Interviewer: The target is a DNA primase/nucleoside triphosphatase C-terminal domain-containing protein, possibly a single domain of it: MSASHFQQFLTEATASDPSGDSPLGPDCLYGLYVSWAELHGLTPKPDQAFRAGMLRCGVDIRNSRLRMKGPAAADYILSSYPAVA

The starting minibinder is: SFTKKQRQDIKEIIALLKVFLTLTDEAEKSDEGFEAFMKENGEKLADVINIFKLAIAKKATDKDIARVREIRKELEKSHPAAKALYEKYLKELQ

Computed backbone of the complex, before any changes:
Amino acid sequence: MSASHFQQFLTEATASDPSGDSPLGPDCLYGLYVSWAELHGLTPKPDQAFRAGMLRCGVDIRNSRLRMKGPAAADYILSSYPAVA
Amino acid sequence: SFTKKQRQDIKEIIALLKVFLTLTDEAEKSDEGFEAFMKENGEKLADVINIFKLAIAKKATDKDIARVREIRKELEKSHPAAKALYEKYLKELQ
């Protein structure tokens, strides 16, 4: 597994949120990653591999100080919030 | 629970997010198209995502909803197909 896979995910689907106003929780971060991988025609890695990959990238998934962005964020929102009413 | 207005606002935001995804998908079929699309529209998409989070938290203002509608109109100008896509997706959510 190349470090560039998870680093590319972080670059394309997340941005720094140093204020922590809208923290991205661990389940949300993995869901965002799954959306990113699927949009790129990739098979997402399992949760355990993802968590290890985030640690190697220096990301504390329990306090990431990241916000979601880009098309992956849009897909994640649409997948996670199917009913408004 | 959400009010009727809040539900309609959220549906408009969701429909617009679906339009963005569709256009991004189409842009990925062209290297120049995807890069140009995200350069022109990435900040607009970021605004819509942020306003969605505010709407779900019941904190979106009328100004925020006006910004969503402004972004939609801009997208329809630059990508004429966006108008029909938006109307289709919004209808599906009703």

Designer: All structures and binding effects here are computed predictions, not laboratory measurements.

Interviewer: The first trial is L45->N in binder helix 2. The starting design has no reliable placement on the target, so the leucine's contacts are unknown. Does predicted affinity rise?

Designer: No, it diminishes, and the start remains the incumbent, our best design so far. The variant cannot be placed either, so contacts offer no explanation.

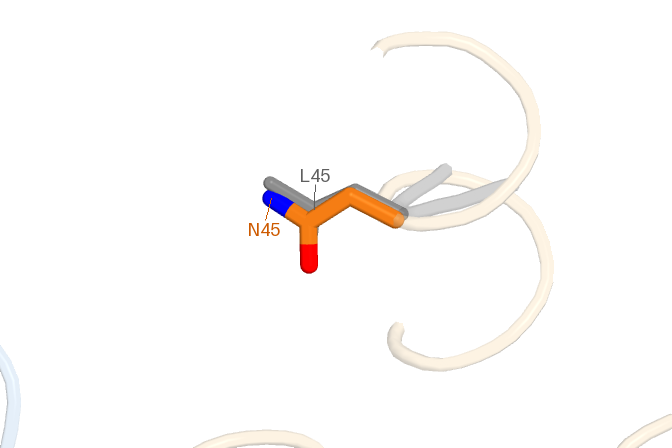
Binder mutation L45->N, with no target residue near enough to draw; close-ups show old side chains gray, new ones orange and target residues blue. The close-ups each come from a single predicted structure, whose polar contacts are dashed; the text follows the consensus of the predictions, so the two can differ.

Interviewer: Where do E28->N in helix 1 and I56->V in helix 2, also without known contacts, leave the binder?

Designer: About level with the incumbent in predicted binding. Removing a charge and trimming a hydrophobic side chain leave the placement unresolved, and neither is kept.

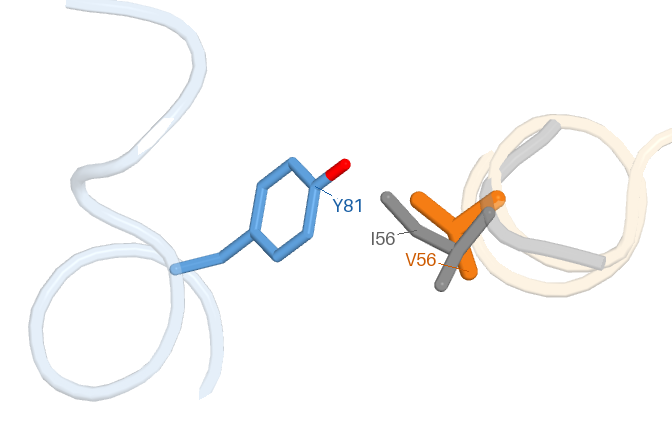
Binder mutation I56->V beside target Y81.

Interviewer: Would you keep or drop L21->K in helix 1 with A46->D in helix 2, again with the old contacts unknown?

Designer: Keep them; predicted binding improves greatly, making this the incumbent. The binder now has a credible placement. Its K21 forms a salt bridge with target D75 and rests against L78, while its D46 touches target K69 and hydrogen-bonds to the G70 backbone. Both supply polar interactions the old side chains cannot, though their shares of the gain are inseparable.

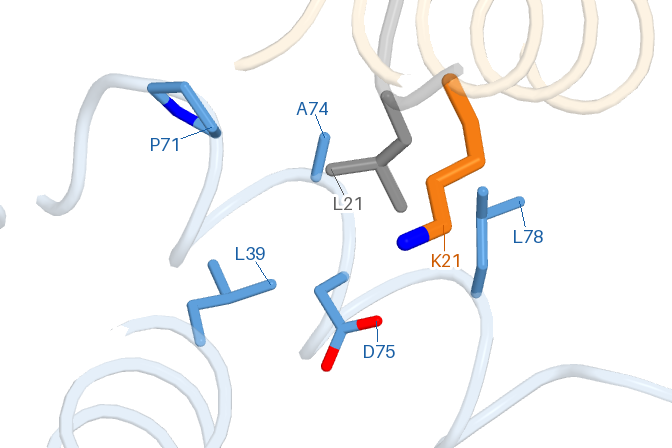
Binder mutation L21->K with target A74, D75 and L78.

Interviewer: Binder N50, in helix 2, grazes target R67 and M68. What does N50->M do?

Designer: It leaves predicted binding essentially unchanged. Methionine lies more fully against target R67, apparently to little benefit, so asparagine stays.

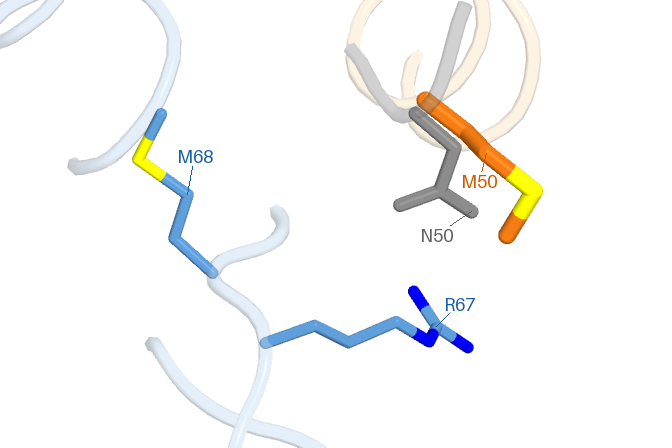
Binder mutation N50->M with target R67 and M68.

Interviewer: D31->E and A36->E alter helix 2 positions with no lasting target contact. Does binding improve?

Designer: No, it is predicted to be on a par. Neither glutamate engages the target, which probably explains the indifference, and neither is retained.

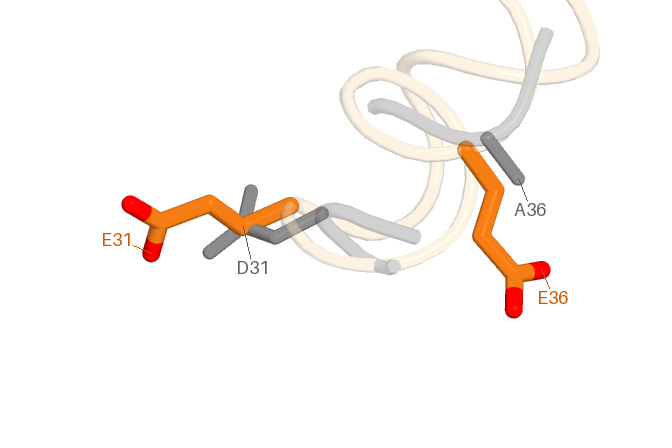
Binder mutations D31->E and A36->E, with no target residue near enough to draw.

Interviewer: Binder K11, in helix 1, brushes target A85, while I49, in helix 2, nestles against target M68, K69, A73 and I77. Is the binder improved by K11->F with I49->M?

Designer: It appears not; predicted binding worsens sharply, and the placement becomes unreliable. Flexible methionine may fit that largely hydrophobic patch less well than branched isoleucine, but K11->F could also be responsible.

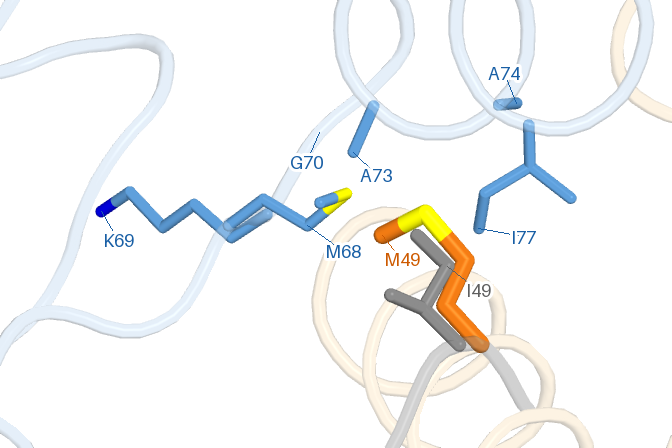
Binder mutation I49->M with target M68, K69, A73 and I77.

Interviewer: Next, N50->M comes with E92->W in helix 4. Binder N50 skims target R67 and M68, and E92 has no stable partner on the target. Is affinity enhanced?

Designer: No, predicted affinity is diminished. Binder M50 meets target R67, the tryptophan finds no partner, and binder D46 loses its contact with target K69. Since N50->M alone is neutral, E92->W is the likelier cause.

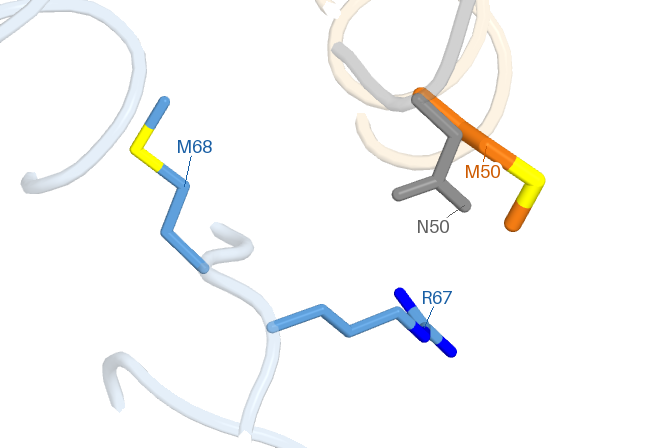
Binder mutation N50->M beside target R67 and M68.

Interviewer: Binder I49 sits against target M68, K69, A73 and I77, and L93, in helix 4, against target A85. Where does I49->V with L93->F stand?

Designer: Behind the incumbent, by prediction. Valine keeps the other contacts but loses target K69, and phenylalanine only grazes target V84. The smaller valine may underfill its site, though this pair cannot establish that.

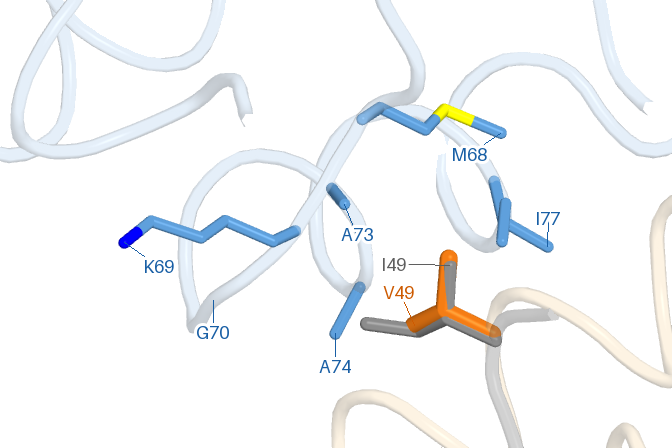
Binder mutation I49->V with target M68, K69, A73 and I77.

Interviewer: Would you keep L93->V alone, shortening the leucine that touches target A85?

Designer: Either way; predicted binding hardly shifts, so leucine stays. Valine has no persistent target contact, suggesting that the touch on A85 is dispensable.

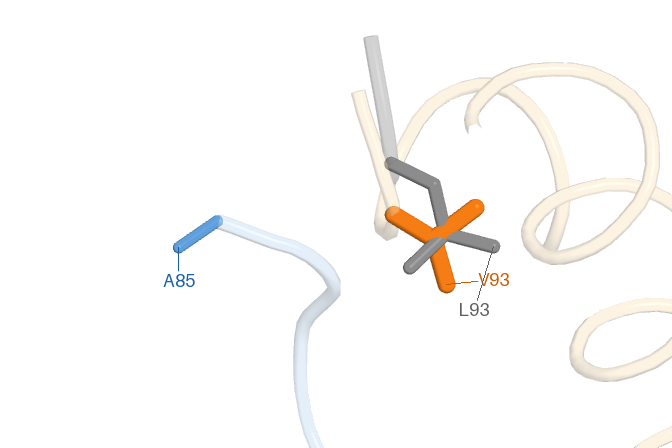
Binder mutation L93->V beside target A85.

Interviewer: Explain what E92->W does alone, replacing a glutamate that does not engage the target.

Designer: It severely impairs predicted binding, even more than when paired with N50->M. Tryptophan does not engage the target either, so contacts cannot explain this. Replacing a charge with a bulky ring might disturb the binder itself.

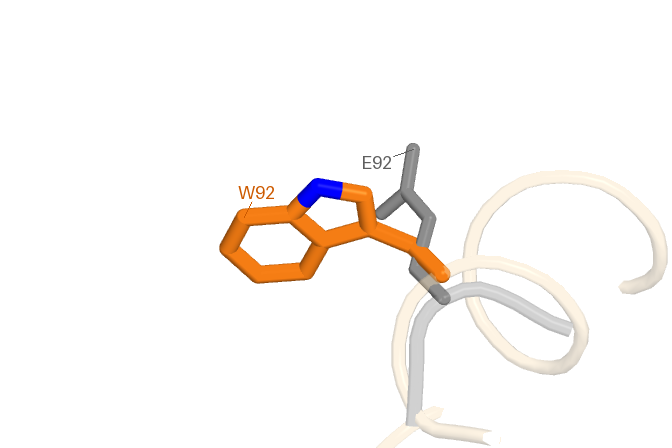
Binder mutation E92->W, with no target residue near enough to draw.

Interviewer: E28->R in helix 1 and E32->K in helix 2 reverse charges at positions lacking regular target contact. Does binding improve?

Designer: Yes, predicted binding improves, and both join the incumbent. Binder R28 reaches target L39, and binder K21 now lies against its salt-bridge partner, target D75. The new lysine stays free of the target. Arginine's reach may help, as may extra positive charge around an acidic target residue, but neither mutation is isolated.

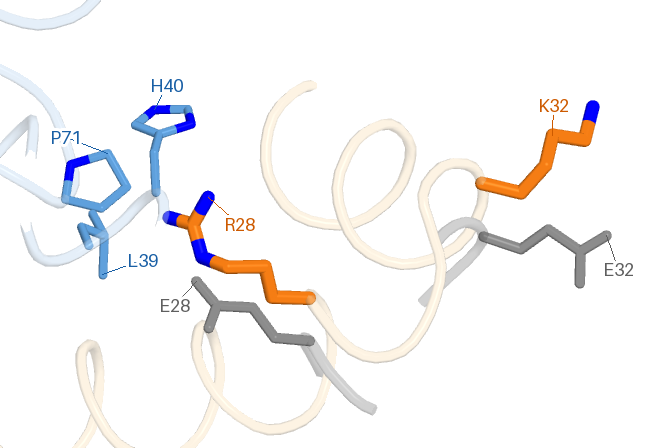
Binder mutations E28->R and E32->K with target L39, H40 and P71.

Interviewer: Binder K53, in helix 2, leans on target M68. Is the binder improved by K53->F?

Designer: It appears so; modelled binding strengthens, and this becomes the incumbent. Phenylalanine keeps target M68 and adds I77 and Y81, a hydrophobic surface that plausibly suits a ring better than a charge. Elsewhere, binder N50 gains a hydrogen bond to target R67, while binder L17 loses touch with target L78.

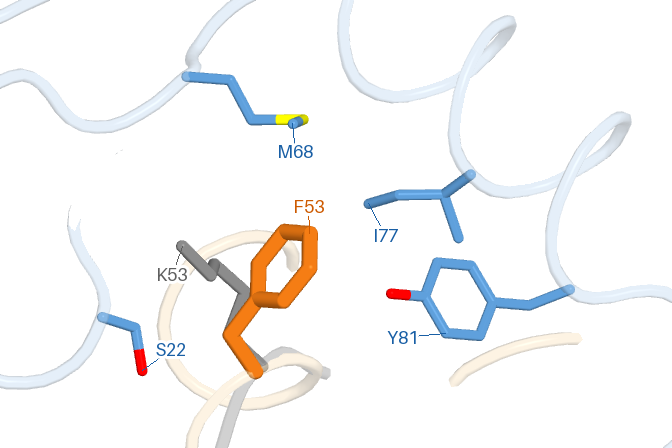
Binder mutation K53->F with target M68, I77 and Y81.

Interviewer: Binder F34, in helix 2, rests on target P71. Does F34->Y enhance affinity?

Designer: No, computed affinity is comparable, so phenylalanine stays. Tyrosine preserves the ring's contact with the proline, and its hydroxyl seems to add nothing. The hydrogen bond from binder N50 to target R67 disappears without evident cost.

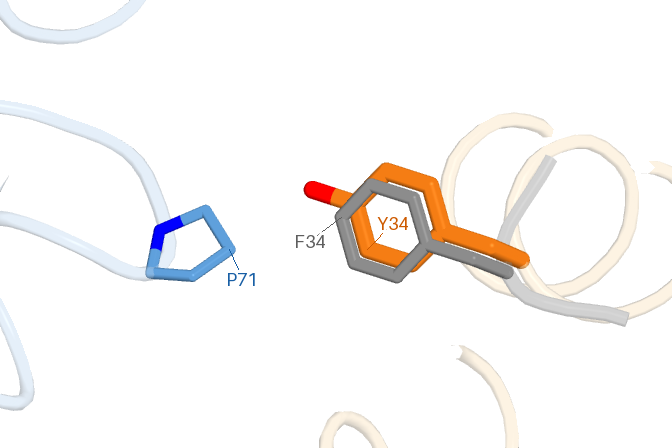
Binder mutation F34->Y beside target P71.

Interviewer: Binder L17, in helix 1, touches target I77, and binder I49 now contacts target M68, K69, G70, A73 and I77. Where does L17->S with I49->D stand?

Designer: Far behind the incumbent in predicted binding, with no dependable placement. Both remove hydrophobic contact with target I77, and aspartate would probably bury a charge. Either could do the damage.

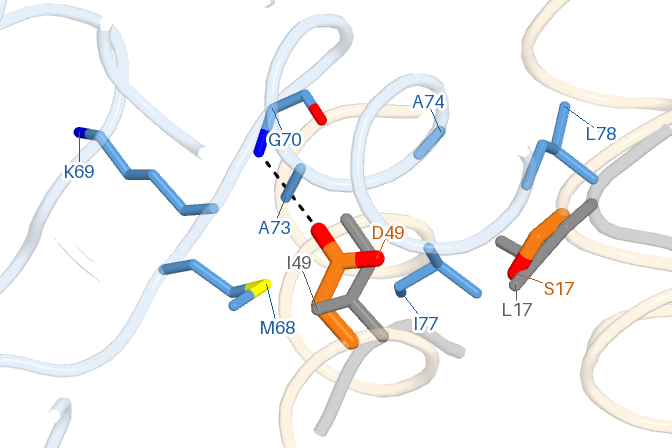
Binder mutations I49->D and L17->S with target M68, A73, I77 and L78.

Interviewer: Binder F34 covers target P71, and binder D46 hydrogen-bonds to the target's G70 backbone. Would you keep F34->D with D46->L?

Designer: Drop them; predicted binding suffers. Aspartate scarcely reaches target P71, and leucine touches target K69 but lacks the hydrogen bond. Binder I49 also loses target G70, while binder N50 settles against target R67. Losing the ring, the hydrogen bond or both could account for the decline.

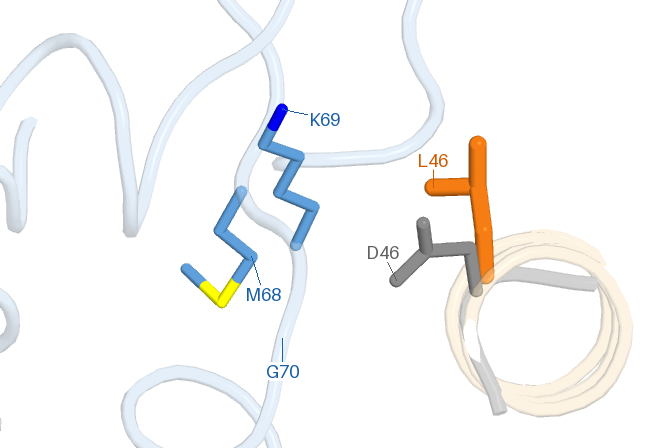
Binder mutation D46->L with target M68, K69 and G70.

Interviewer: What does I49->F do alone, at the position surrounded by target M68, K69, G70, A73 and I77?

Designer: It greatly impairs predicted binding, and the binder can no longer be placed with confidence. Hydrophobicity is evidently not enough. The ring is probably too large, and a snug site shaped for isoleucine would also fit the results for variants carrying methionine, valine and aspartate.

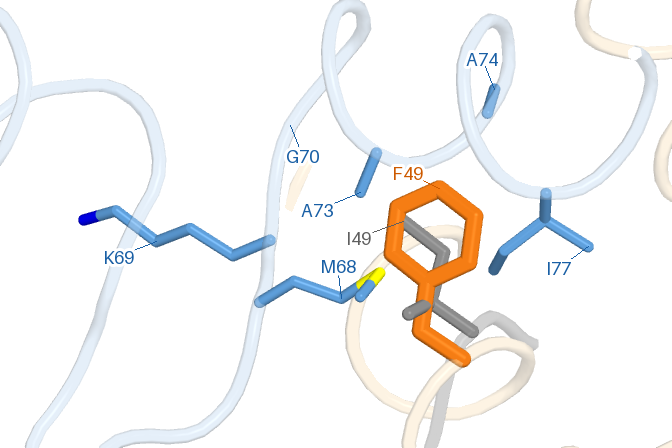
Binder mutation I49->F with target M68, G70, A73 and I77.

Interviewer: In the incumbent, binder L93 touches target A83. Does L93->S improve binding?

Designer: No, predicted binding is on a par, and leucine remains. Serine gives up the contact, so, as with valine, touching the target's tail from here seems to matter little.

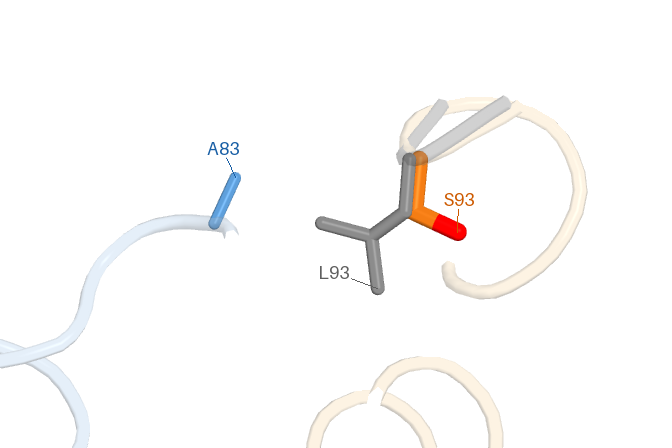
Binder mutation L93->S beside target A83.

Interviewer: D46->E lengthens the side chain that hydrogen-bonds to the target's G70 backbone. Is the binder improved?

Designer: It appears not; predicted binding worsens. Glutamate lies against target R67 and forms a salt bridge with it, but abandons the backbone bond. With charge unchanged, the likely issue is geometry: the shorter aspartate seems better matched to this loop.

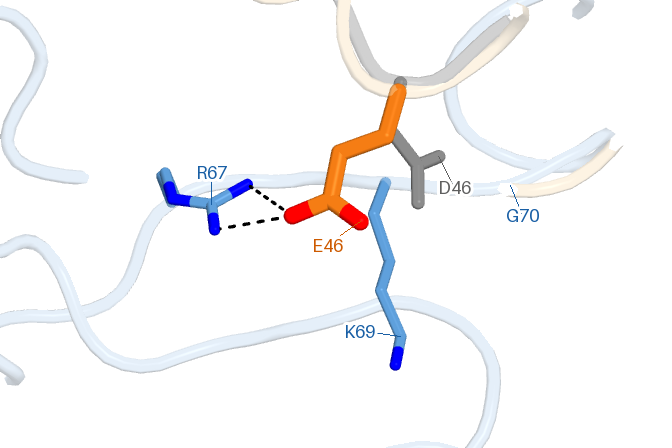
Binder mutation D46->E with target R67, K69 and G70.

Interviewer: Binder M38, in helix 2, contacts target P71, and binder D46 holds the target's G70 backbone. Does M38->L with D46->Q enhance affinity?

Designer: No, predicted affinity is diminished. Leucine retains target P71, and glutamine touches target K69 and hydrogen-bonds to the M68 and G70 backbone. However, binder I49 loses target M68 and K69, and binder N50 loses its bond to target R67. The longer glutamine may displace its neighbours, though M38->L could contribute.

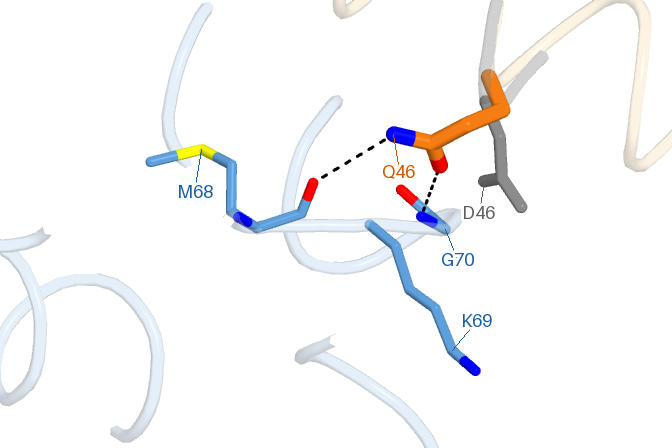
Binder mutation D46->Q with target M68, K69 and G70.

Interviewer: Which design ranks best overall?

Designer: The one carrying L21->K, E28->R, E32->K, A46->D and K53->F, predicted to bind far better than the start, with a confidently modelled interface: SFTKKQRQDIKEIIALLKVFKTLTDEARKSDKGFEAFMKENGEKLDDVINIFFLAIAKKATDKDIARVREIRKELEKSHPAAKALYEKYLKELQ

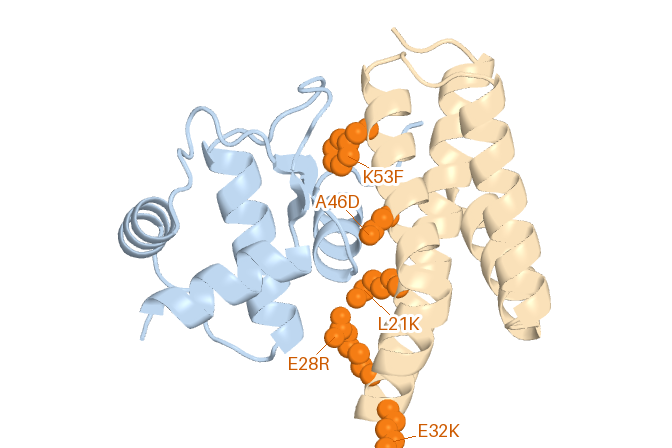
The whole final complex, with the target pale blue, the binder pale orange and side chains that differ from the start as orange spheres.

Interviewer: What does this target want from a binder?

Designer: The predictions favor a closely fitted hydrophobic centre on binder helix 2, with isoleucine at 49 against target M68, A73 and I77, and phenylalanine at 53 against target M68, I77 and Y81. Binder L17, F52 and I56 extend that surface, while binder F34, M38 and L45 cover target P71. Either phenylalanine or tyrosine serves at 34.

Around this centre, they favor lysine at binder position 21 facing target D75, together with a short aspartate at 46 for the target's G70 backbone. Arginine at 28 and lysine at 32 help as a pair. Binder position 50 tolerates methionine, and 93 tolerates smaller residues.

They disfavor phenylalanine at 49, glutamate at 46 and tryptophan at 92, even though that last position makes no lasting target contact. The other replacements at 46 and 49 also fare poorly, although always alongside a second mutation. At those two positions, the predictions favor keeping the side chain's size and shape as well as its chemistry.